Student: The target is a DUF1330 domain-containing protein from Cytophagales: MPPTQVYYTLLVYIREGQESIYQDYENKVLPLLPKYKGKLELRLKNSITSPNHPDEIHVVSFPTIADFEAYRNDPKRLSLARLFEASVAKAVLIQGIKVDSESSG

The starting binder is a nanobody, numbered sequentially along its chain: QVQLQESGGGVVGPGGSLRLACAFSGRTAGKSVIAWFRQTPGEERDFVAAISSDGGITSYGDFVEGRFTITRDNAKNTVNLQMNFLKPEDTADYYCAAFRRVGDDTLEDYWGQGTQVTVSS

Here is the predicted structure of the unmutated complex.
């Protein structure tokens, strides 16, 4: 049985007119995930903009919380944080564990 | 609180080499990530390389393709960018910058004045 991973759900609210900057940021930082044993499990884009709904939803997983923190503090990712700030109006980060629909015994 | 000064820029032929240096000072400079960016007129800055505060983790832009090496010497308060096999498209102003996360959600950044690299055919 593989060890239980931690999951992070990110709800992203993109600033009006800043989609291309946001995509540039994610194109540069999401590829860093494997360096820290992270995995992009799901990436959804909302087709209808609403202030009550995120524009994108990401689910990523890591073997440990420490692996996530190392990804968050990657020197390339940190040096690009201004692109995130310029493009994202709000982000909500939710830490959790995966609940399977089948018994994992 | 962080001061940065680039040096080592100049003119070189294609295939040549240059070594850029970033001298850093200030109380928090030794705890900062140092990165190199480059910029051509009318374009946005492009990420070149970054190195963690202890020097143990490095990252490079895709266009680097193994040609550049970033190193850090905290005893001499310098970060160096060794650039080999230079191409005309590497022509740009090169900036070093320092980044530090302060608390949960505050980023401090400081930027040097830049040093010009010109690769002429």
């Amino acid at each position: 049985m593989p060890p239980t991973q931690v999951y992070y759900t990110l709800l992203v609210y993109i600033r009006e007119g800043q989609e291309s900057i946001y995509q540039d940021y994610e194109n540069k930082v999401l590829p860093l995930l494997p360096k820290y044993k992270g995995k992009l499990e799901l990436r959804l884009k909302n087709s209808i903009t609403s202030p009550n709904h995120p524009d994108e939803i990401h689910v990523v997983s890591f073997p440990t919380i420490a692996d996530f923190e190392a990804y968050r503090n990657d020197p390339k990712r940190l040096s690009l944080a201004r692109l995130f700030e310029a493009s994202v109006a709000k982000a909500v980060l939710i830490q959790g564990i995966k609940v399977d629909s089948e018994s994992s015994g | 609180q962080v001061q940065l000064q680039e040096s080592g820029g100049g003119v070189v032929g294609p295939g040549g080499s240059l070594r850029l240096a970033c001298a850093f000072s200030g109380r928090t400079a030794g705890k900062s990530v140092i990165a190199w960016f480059r910029q051509t007129p009318g374009e946005e800055r492009d990420f070149v390389a970054a190195i963690s505060s202890d020097g143990g983790i490095t990252s490079y832009g895709d266009f680097v393709e193994g040609r550049f090496t970033i190193t850090r010497d905290n005893a001499k308060n310098t970060v160096n960018l060794q650039m080999n096999f230079l191409k005309p498209e590497d022509t740009a102003d090169y900036y070093c910058a320092a980044f530090r996360r302060v608390g949960d959600d505050t980023l401090e950044d400081y930027w040097g004045q830049g040093t010009q690299v010109t690769v002429s055919s």

Tutor: All structures and effects here are computed predictions, and none has been checked by experiment.

Student: What does S52G+R101K do to the binder?

Tutor: Predicted binding is reduced. Position 52 in CDR2 only grazes target P75 with either residue. In CDR3, lysine keeps the arginine's contact with target L78, adds a hydrogen bond to N73 and escapes the like charge of R77, though not R72. These contacts don't explain the decline.

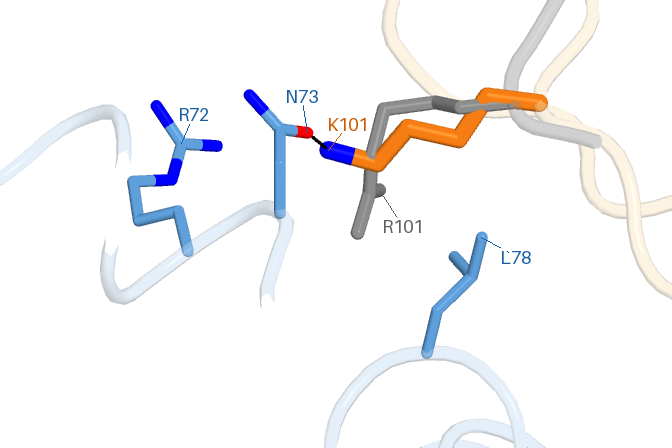
R101K near target R72, N73 and L78, with the old side chain gray, the new one orange and target residues blue. Only one of the repeated predictions is pictured each time, with dashes for its possible hydrogen bonds; only those that persist from model to model count as bonds in the text.

Student: How about D109N, in CDR3?

Tutor: The modelled interaction gets much weaker. The aspartate forms a salt bridge with target R82, while asparagine finds no lasting partner. Binder L107 also loses its packing and backbone hydrogen bond with R82. The two side chains are similar in shape, so the negative charge probably anchors this stretch of the loop.

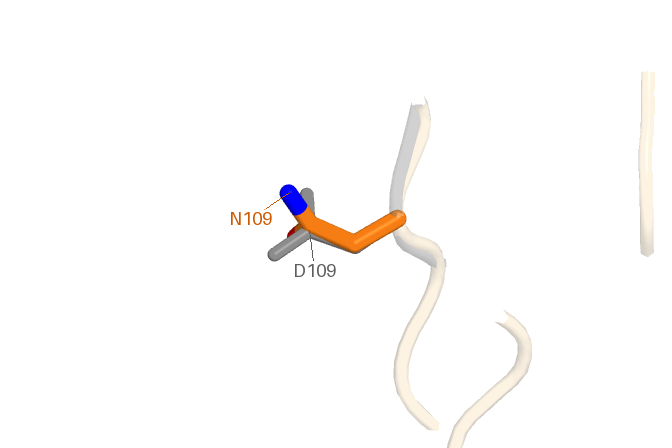
D109N, with the old binder laid onto the new pose and no target residue near enough to draw.

Student: What happens with V33Y in CDR1?

Tutor: It comes out far behind in the prediction. The valine rests against target P75 and L78, and with tyrosine the binder cannot be placed reliably. A large ring may not fit so close to the target's helix.

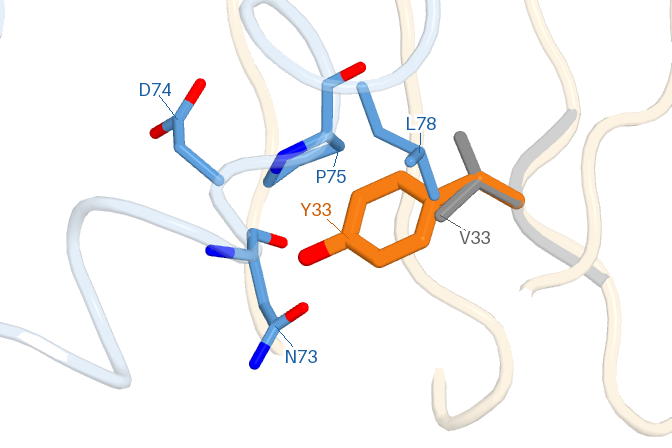
V33Y laid onto the earlier pose, beside target N73, D74, P75 and L78.

Student: And V33T+A50R?

Tutor: This pair is predicted to be strongly deleterious and yields no dependable complex. Binder V33 and A50, in CDR2, both offer small nonpolar surfaces to target P75. Threonine adds polarity and arginine adds bulk and charge, so either could spoil that fit.

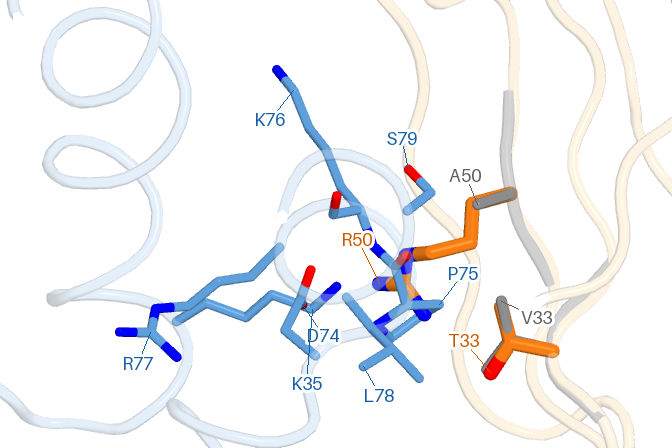
V33T+A50R laid onto the earlier pose, with target K35 and D74 through S79.

Student: What about R101Q?

Tutor: It ranks worse. Glutamine removes the like-charge pairing with target R72 and R77, but hardly reaches L78, which the arginine lies against. That packing may be worth more than the repulsion costs.

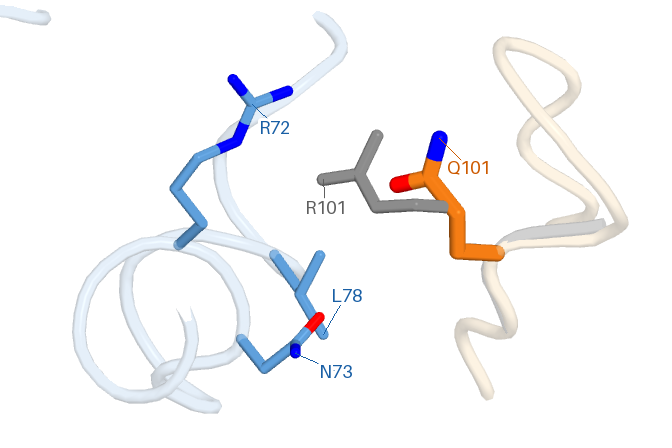
R101Q with target R72, N73 and L78.

Student: How does I51L+F99Y fare?

Tutor: Predicted binding drops sharply. Position 51 in CDR2 stays at the fringe of target P75. In CDR3, tyrosine keeps the phenylalanine's contacts with target L78 and S79 and adds a hydrogen bond to the S79 backbone, while binder R101 loses L78. The contacts hardly account for so large a drop, and either substitution could be responsible.

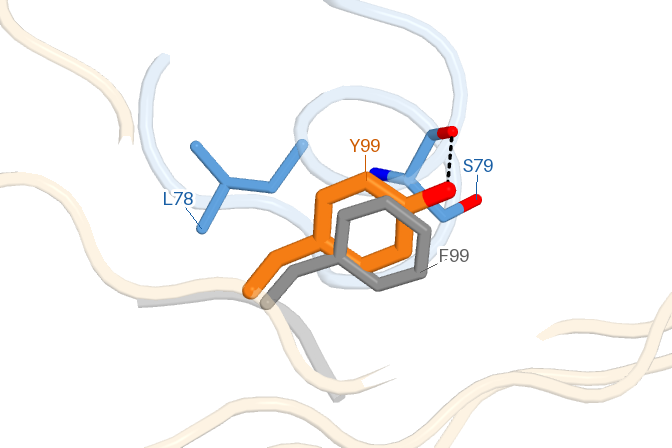
F99Y beside target L78 and S79.

Student: And I51L+L107N?

Tutor: This variant ranks far worse. Position 51 is again peripheral. In CDR3, L107 lies against target L78 and R82 and makes a backbone hydrogen bond to R82; asparagine trades these for contact with A81 and a hydrogen bond to E85. Losing hydrophobic packing is a plausible cost, but I51L may contribute.

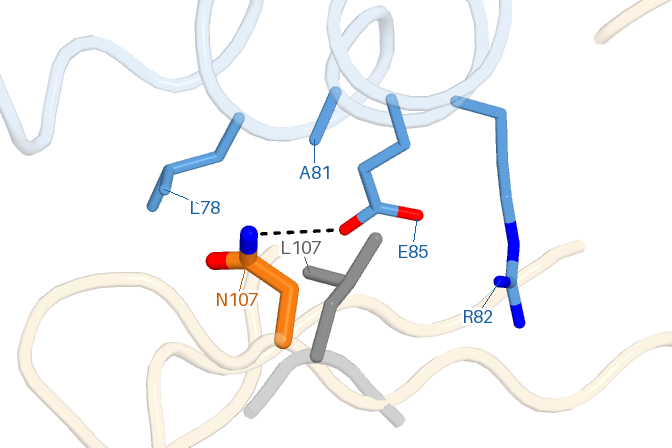
L107N among target L78, A81, R82 and E85.

Student: What does S52N+S59I give?

Tutor: A much weaker modelled interaction, with no trustworthy pose. Binder S52 makes little contact, but S59, also in CDR2, hydrogen-bonds to target K35 and sits against K76. Isoleucine has no hydroxyl and needs more room, which makes it the likelier cause, though it isn't tested alone.

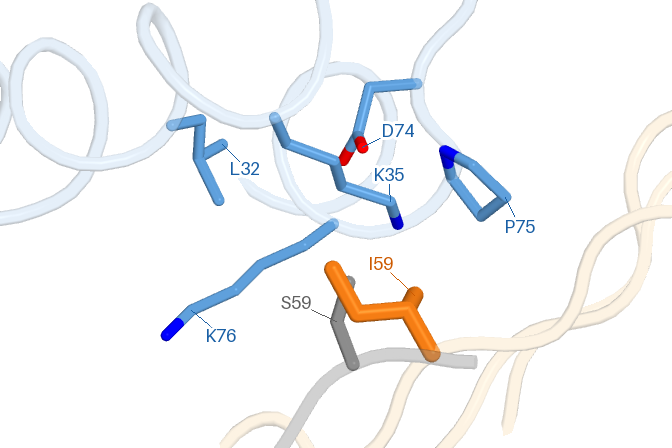
S59I with target L32, K35, D74, P75 and K76.

Student: What about I57T in CDR2?

Tutor: Predicted binding is essentially unchanged. Threonine touches target P75 as isoleucine does, and binder S59 gains a hydrogen bond to target D74. A smaller, more polar residue seems tolerated here, but the baseline keeps I57.

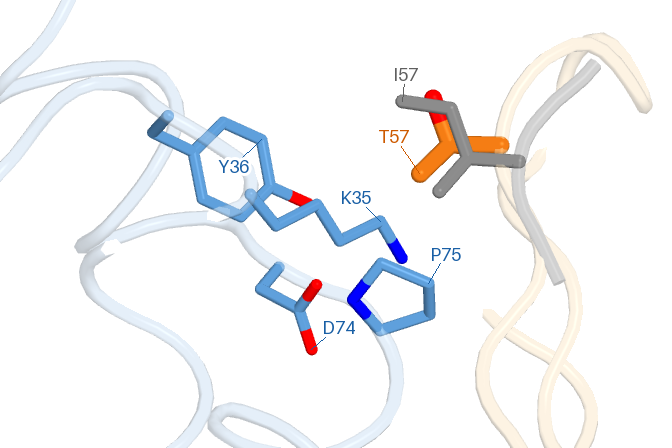
I57T near target K35, Y36, D74 and P75.

Student: How does D105F+L107I do?

Tutor: It comes out ahead in the prediction and becomes the baseline. Binder D105 in CDR3 has no stable partner, whereas phenylalanine reaches a hydrophobic patch of target L10, F84, A91, V92 and L93. I107 keeps L78 and exchanges R82 for A81. Binder D104 gains a salt bridge with target R72, while binder S59 loses K35 and K76. Covering the patch is the likeliest benefit, although the two substitutions arrive together.

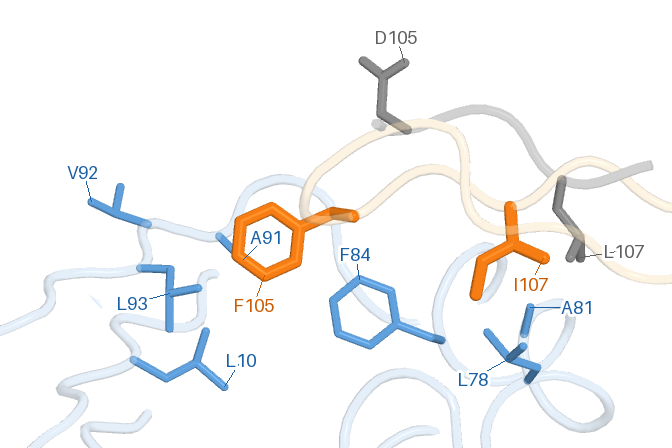
D105F+L107I with target L10, L78, A81, F84, A91, V92 and L93.

Student: And S52N+F99V on that baseline?

Tutor: Predicted binding is improved, so both are carried forward. N52 only skims target P75, as serine does, and V99 keeps target L78 but gives up S79. Binder S59 recovers K35 and K76, and framework F47 reaches target L80, though binder V33 loses L78. A smaller residue at 99 may let the binder settle differently, but the credit can't be divided.

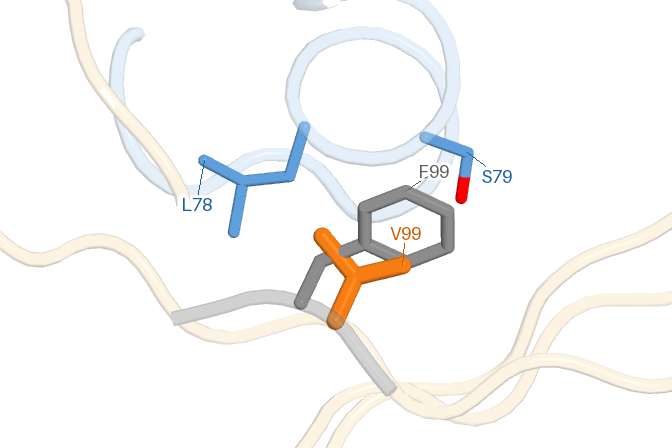
F99V next to target L78 and S79.

Student: What is the effect of A35E+V99K?

Tutor: The modelled interaction weakens greatly. In CDR1, glutamate turns the alanine's faint contact with target S79 into packing and a backbone hydrogen bond. Lysine, however, loses the valine's hold on target L78. Binder F47 loses K76 and L80, and binder T58 loses its backbone bond to K35. Burying two charges here probably costs more than the new bond returns.

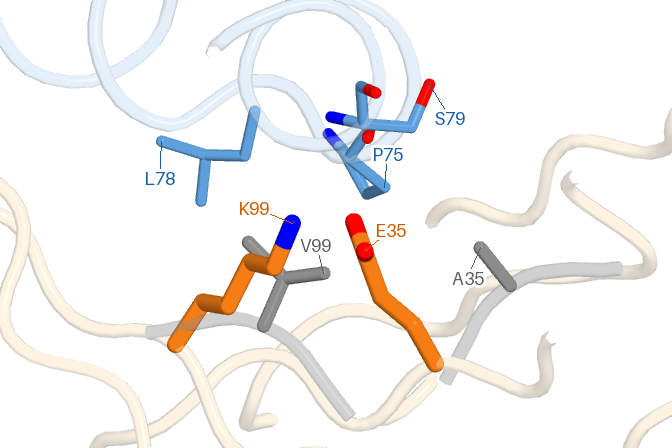
A35E+V99K with target P75, L78 and S79.

Student: And S59Y?

Tutor: It is predicted to be deleterious. Tyrosine spreads across target L32, K35, D74, P75 and K76, and hydrogen-bonds to D74 where serine bonds to K35. Yet binder T58 and I107 lose backbone hydrogen bonds to target K35 and E85, respectively, and binder R101 loses L78. The ring may gain its contacts by displacing others.

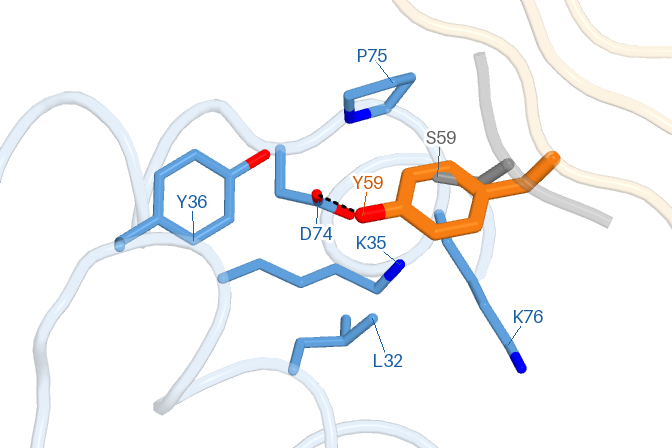
S59Y among target L32, K35, Y36, D74, P75 and K76.

Student: What about I107L+D109R?

Tutor: That ranks worse. Leucine touches target L78 and A81, giving up the isoleucine's contact with R82 and backbone bond to E85. Arginine at 109 forms a salt bridge with target E85 in place of the aspartate's with R82. Binder R101 also loses a salt bridge to target E69, and both hydrogen bonds to target K35 disappear. The new charge pair apparently doesn't make up for these losses.

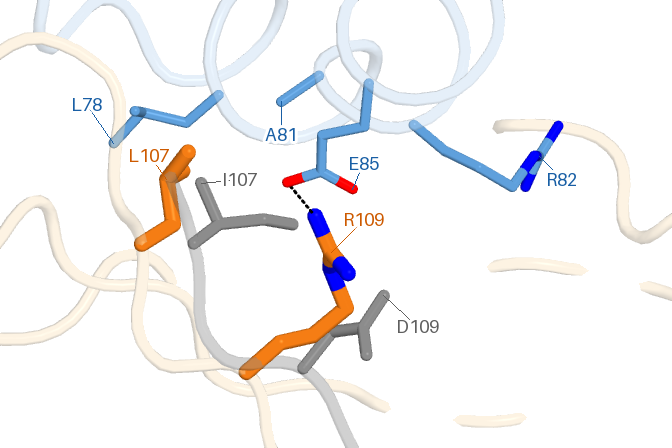
I107L+D109R with target L78, A81, R82 and E85.

Student: How does S59G fare?

Tutor: The modelled interaction gets stronger, and this is the new baseline. Glycine gives up the serine's hydrogen bond to target K35 and only brushes P75 and K76. However, binder Y60 gains a backbone hydrogen bond to target K76, and binder N52 now rests on P75. Removing the side chain seems to let this strand approach more closely, which fits the poorer results with isoleucine and tyrosine.

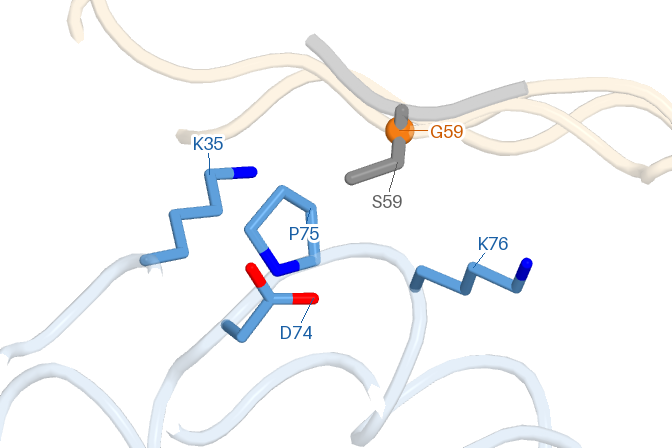
S59G beside target K35, D74, P75 and K76.

Student: What happens with I57D+I107L?

Tutor: Predicted binding is greatly reduced. Aspartate keeps the contact with target P75 and forms a salt bridge with K35, but sits near the like charge of D74. Position 107 loses target A81 and R82 and finds no replacement. The whole pose shifts, separating binder V33, F37 and F47 from target P75, S79 and K76, respectively. Since threonine is tolerated at 57, charge may be the trouble, but I107L could share the blame.

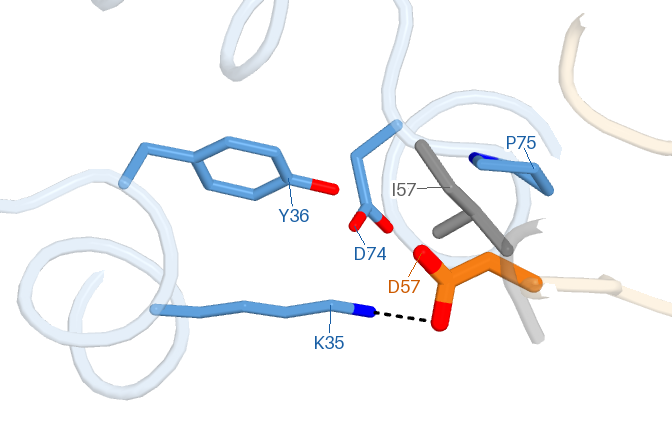
I57D with target K35, Y36, D74 and P75.

Student: And A50Y+F105Y?

Tutor: The variant falls far behind in the prediction, with no reliable placement. Tyrosine at 50 puts a large ring where alanine meets target P75. At 105 it brings a hydroxyl to the nonpolar surface of target L10, F84 and A91. Crowding at 50 would echo the A50R variant, but neither substitution is isolated.

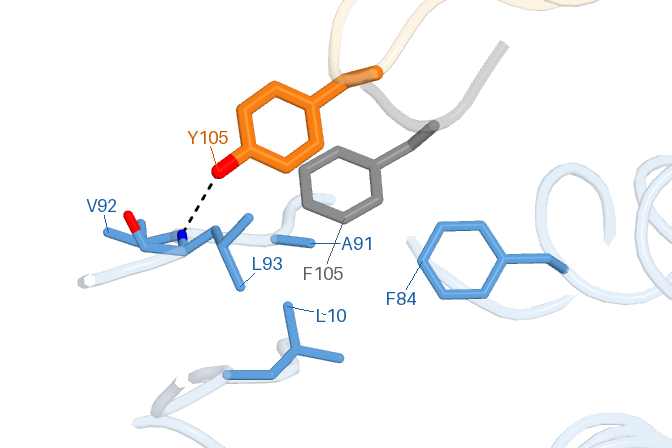
F105Y with target L10, F84, A91, V92 and L93.

Student: What does T58E+R101D do?

Tutor: It ranks far worse, and the pose becomes uncertain. In the baseline, binder T58 bonds to target K35 through its backbone. Binder R101 forms a salt bridge with target E69, hydrogen-bonds to N73 and lies along R72 and L78. Aspartate might seem to suit R72, but it is short and would repel E69, which could explain the loss. The glutamate's share is unknown.

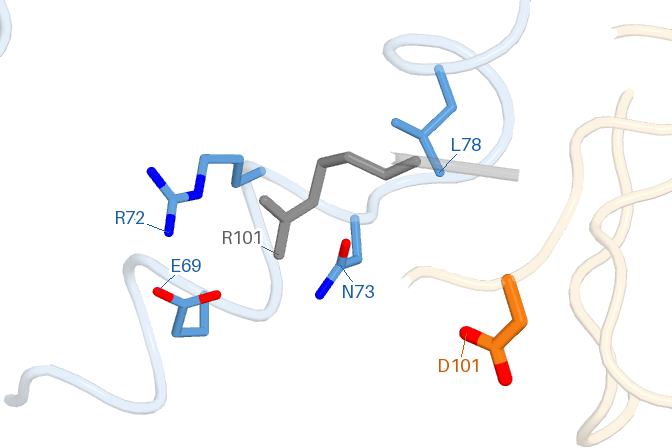
R101D laid onto the earlier pose, with target E69, R72, N73 and L78.

Student: And A50D?

Tutor: It is predicted to be highly deleterious, again leaving no credible pose. The alanine's methyl group sits against target P75, where a carboxylate would probably be crowded and cut off from water. Along with the arginine and tyrosine variants, this suggests that position 50 needs to stay small and nonpolar.

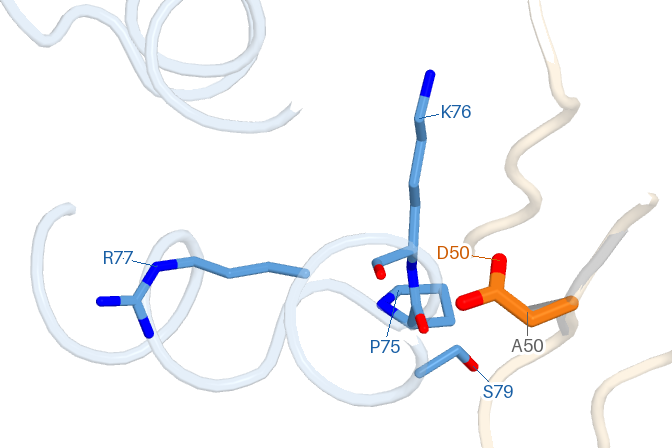
A50D laid onto the earlier pose, near target P75, K76, R77 and S79.

Student: Which design is best overall?

Tutor: The one carrying S52N+S59G+F99V+D105F+L107I, which ranks far better than the start and has a confidently predicted interface: QVQLQESGGGVVGPGGSLRLACAFSGRTAGKSVIAWFRQTPGEERDFVAAINSDGGITGYGDFVEGRFTITRDNAKNTVNLQMNFLKPEDTADYYCAAVRRVGDFTIEDYWGQGTQVTVSS

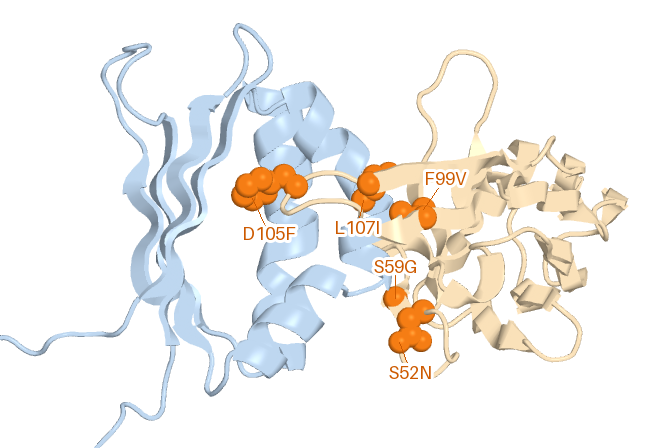
The final complex, with the target pale blue, the binder pale orange and side chains that differ from the start as orange spheres.

Student: So what does this target want from a binder?

Tutor: The predictions favor a close fit around the target's helical stretch from P75 to R82. Binder V33, A50, N52 and I57 surround P75, framework F37 and F47 cover S79, and V99 meets L78. Small nonpolar side chains do best at 33 and 50, while 57 also accepts threonine. Glycine is preferred at 59, where the neighbouring backbone at 58 and 60 bonds to target K35 and K76.

In CDR3, the predictions favor hydrophobic residues at 105 and 107, with phenylalanine on the target's L10, F84 and A91 patch and isoleucine against A81 and R82. Salt bridges surround this core: binder D109 with target R82, D104 with R72, D62 with K76 and R101 with E69. Of these, D109 and R101 have direct support, since each ranks worse when replaced alone.

The things to avoid are bulk at 33, 50 and 59, charge at 50 and probably at 35, 57 and 99, and any new contact that comes at the expense of those already holding the pose.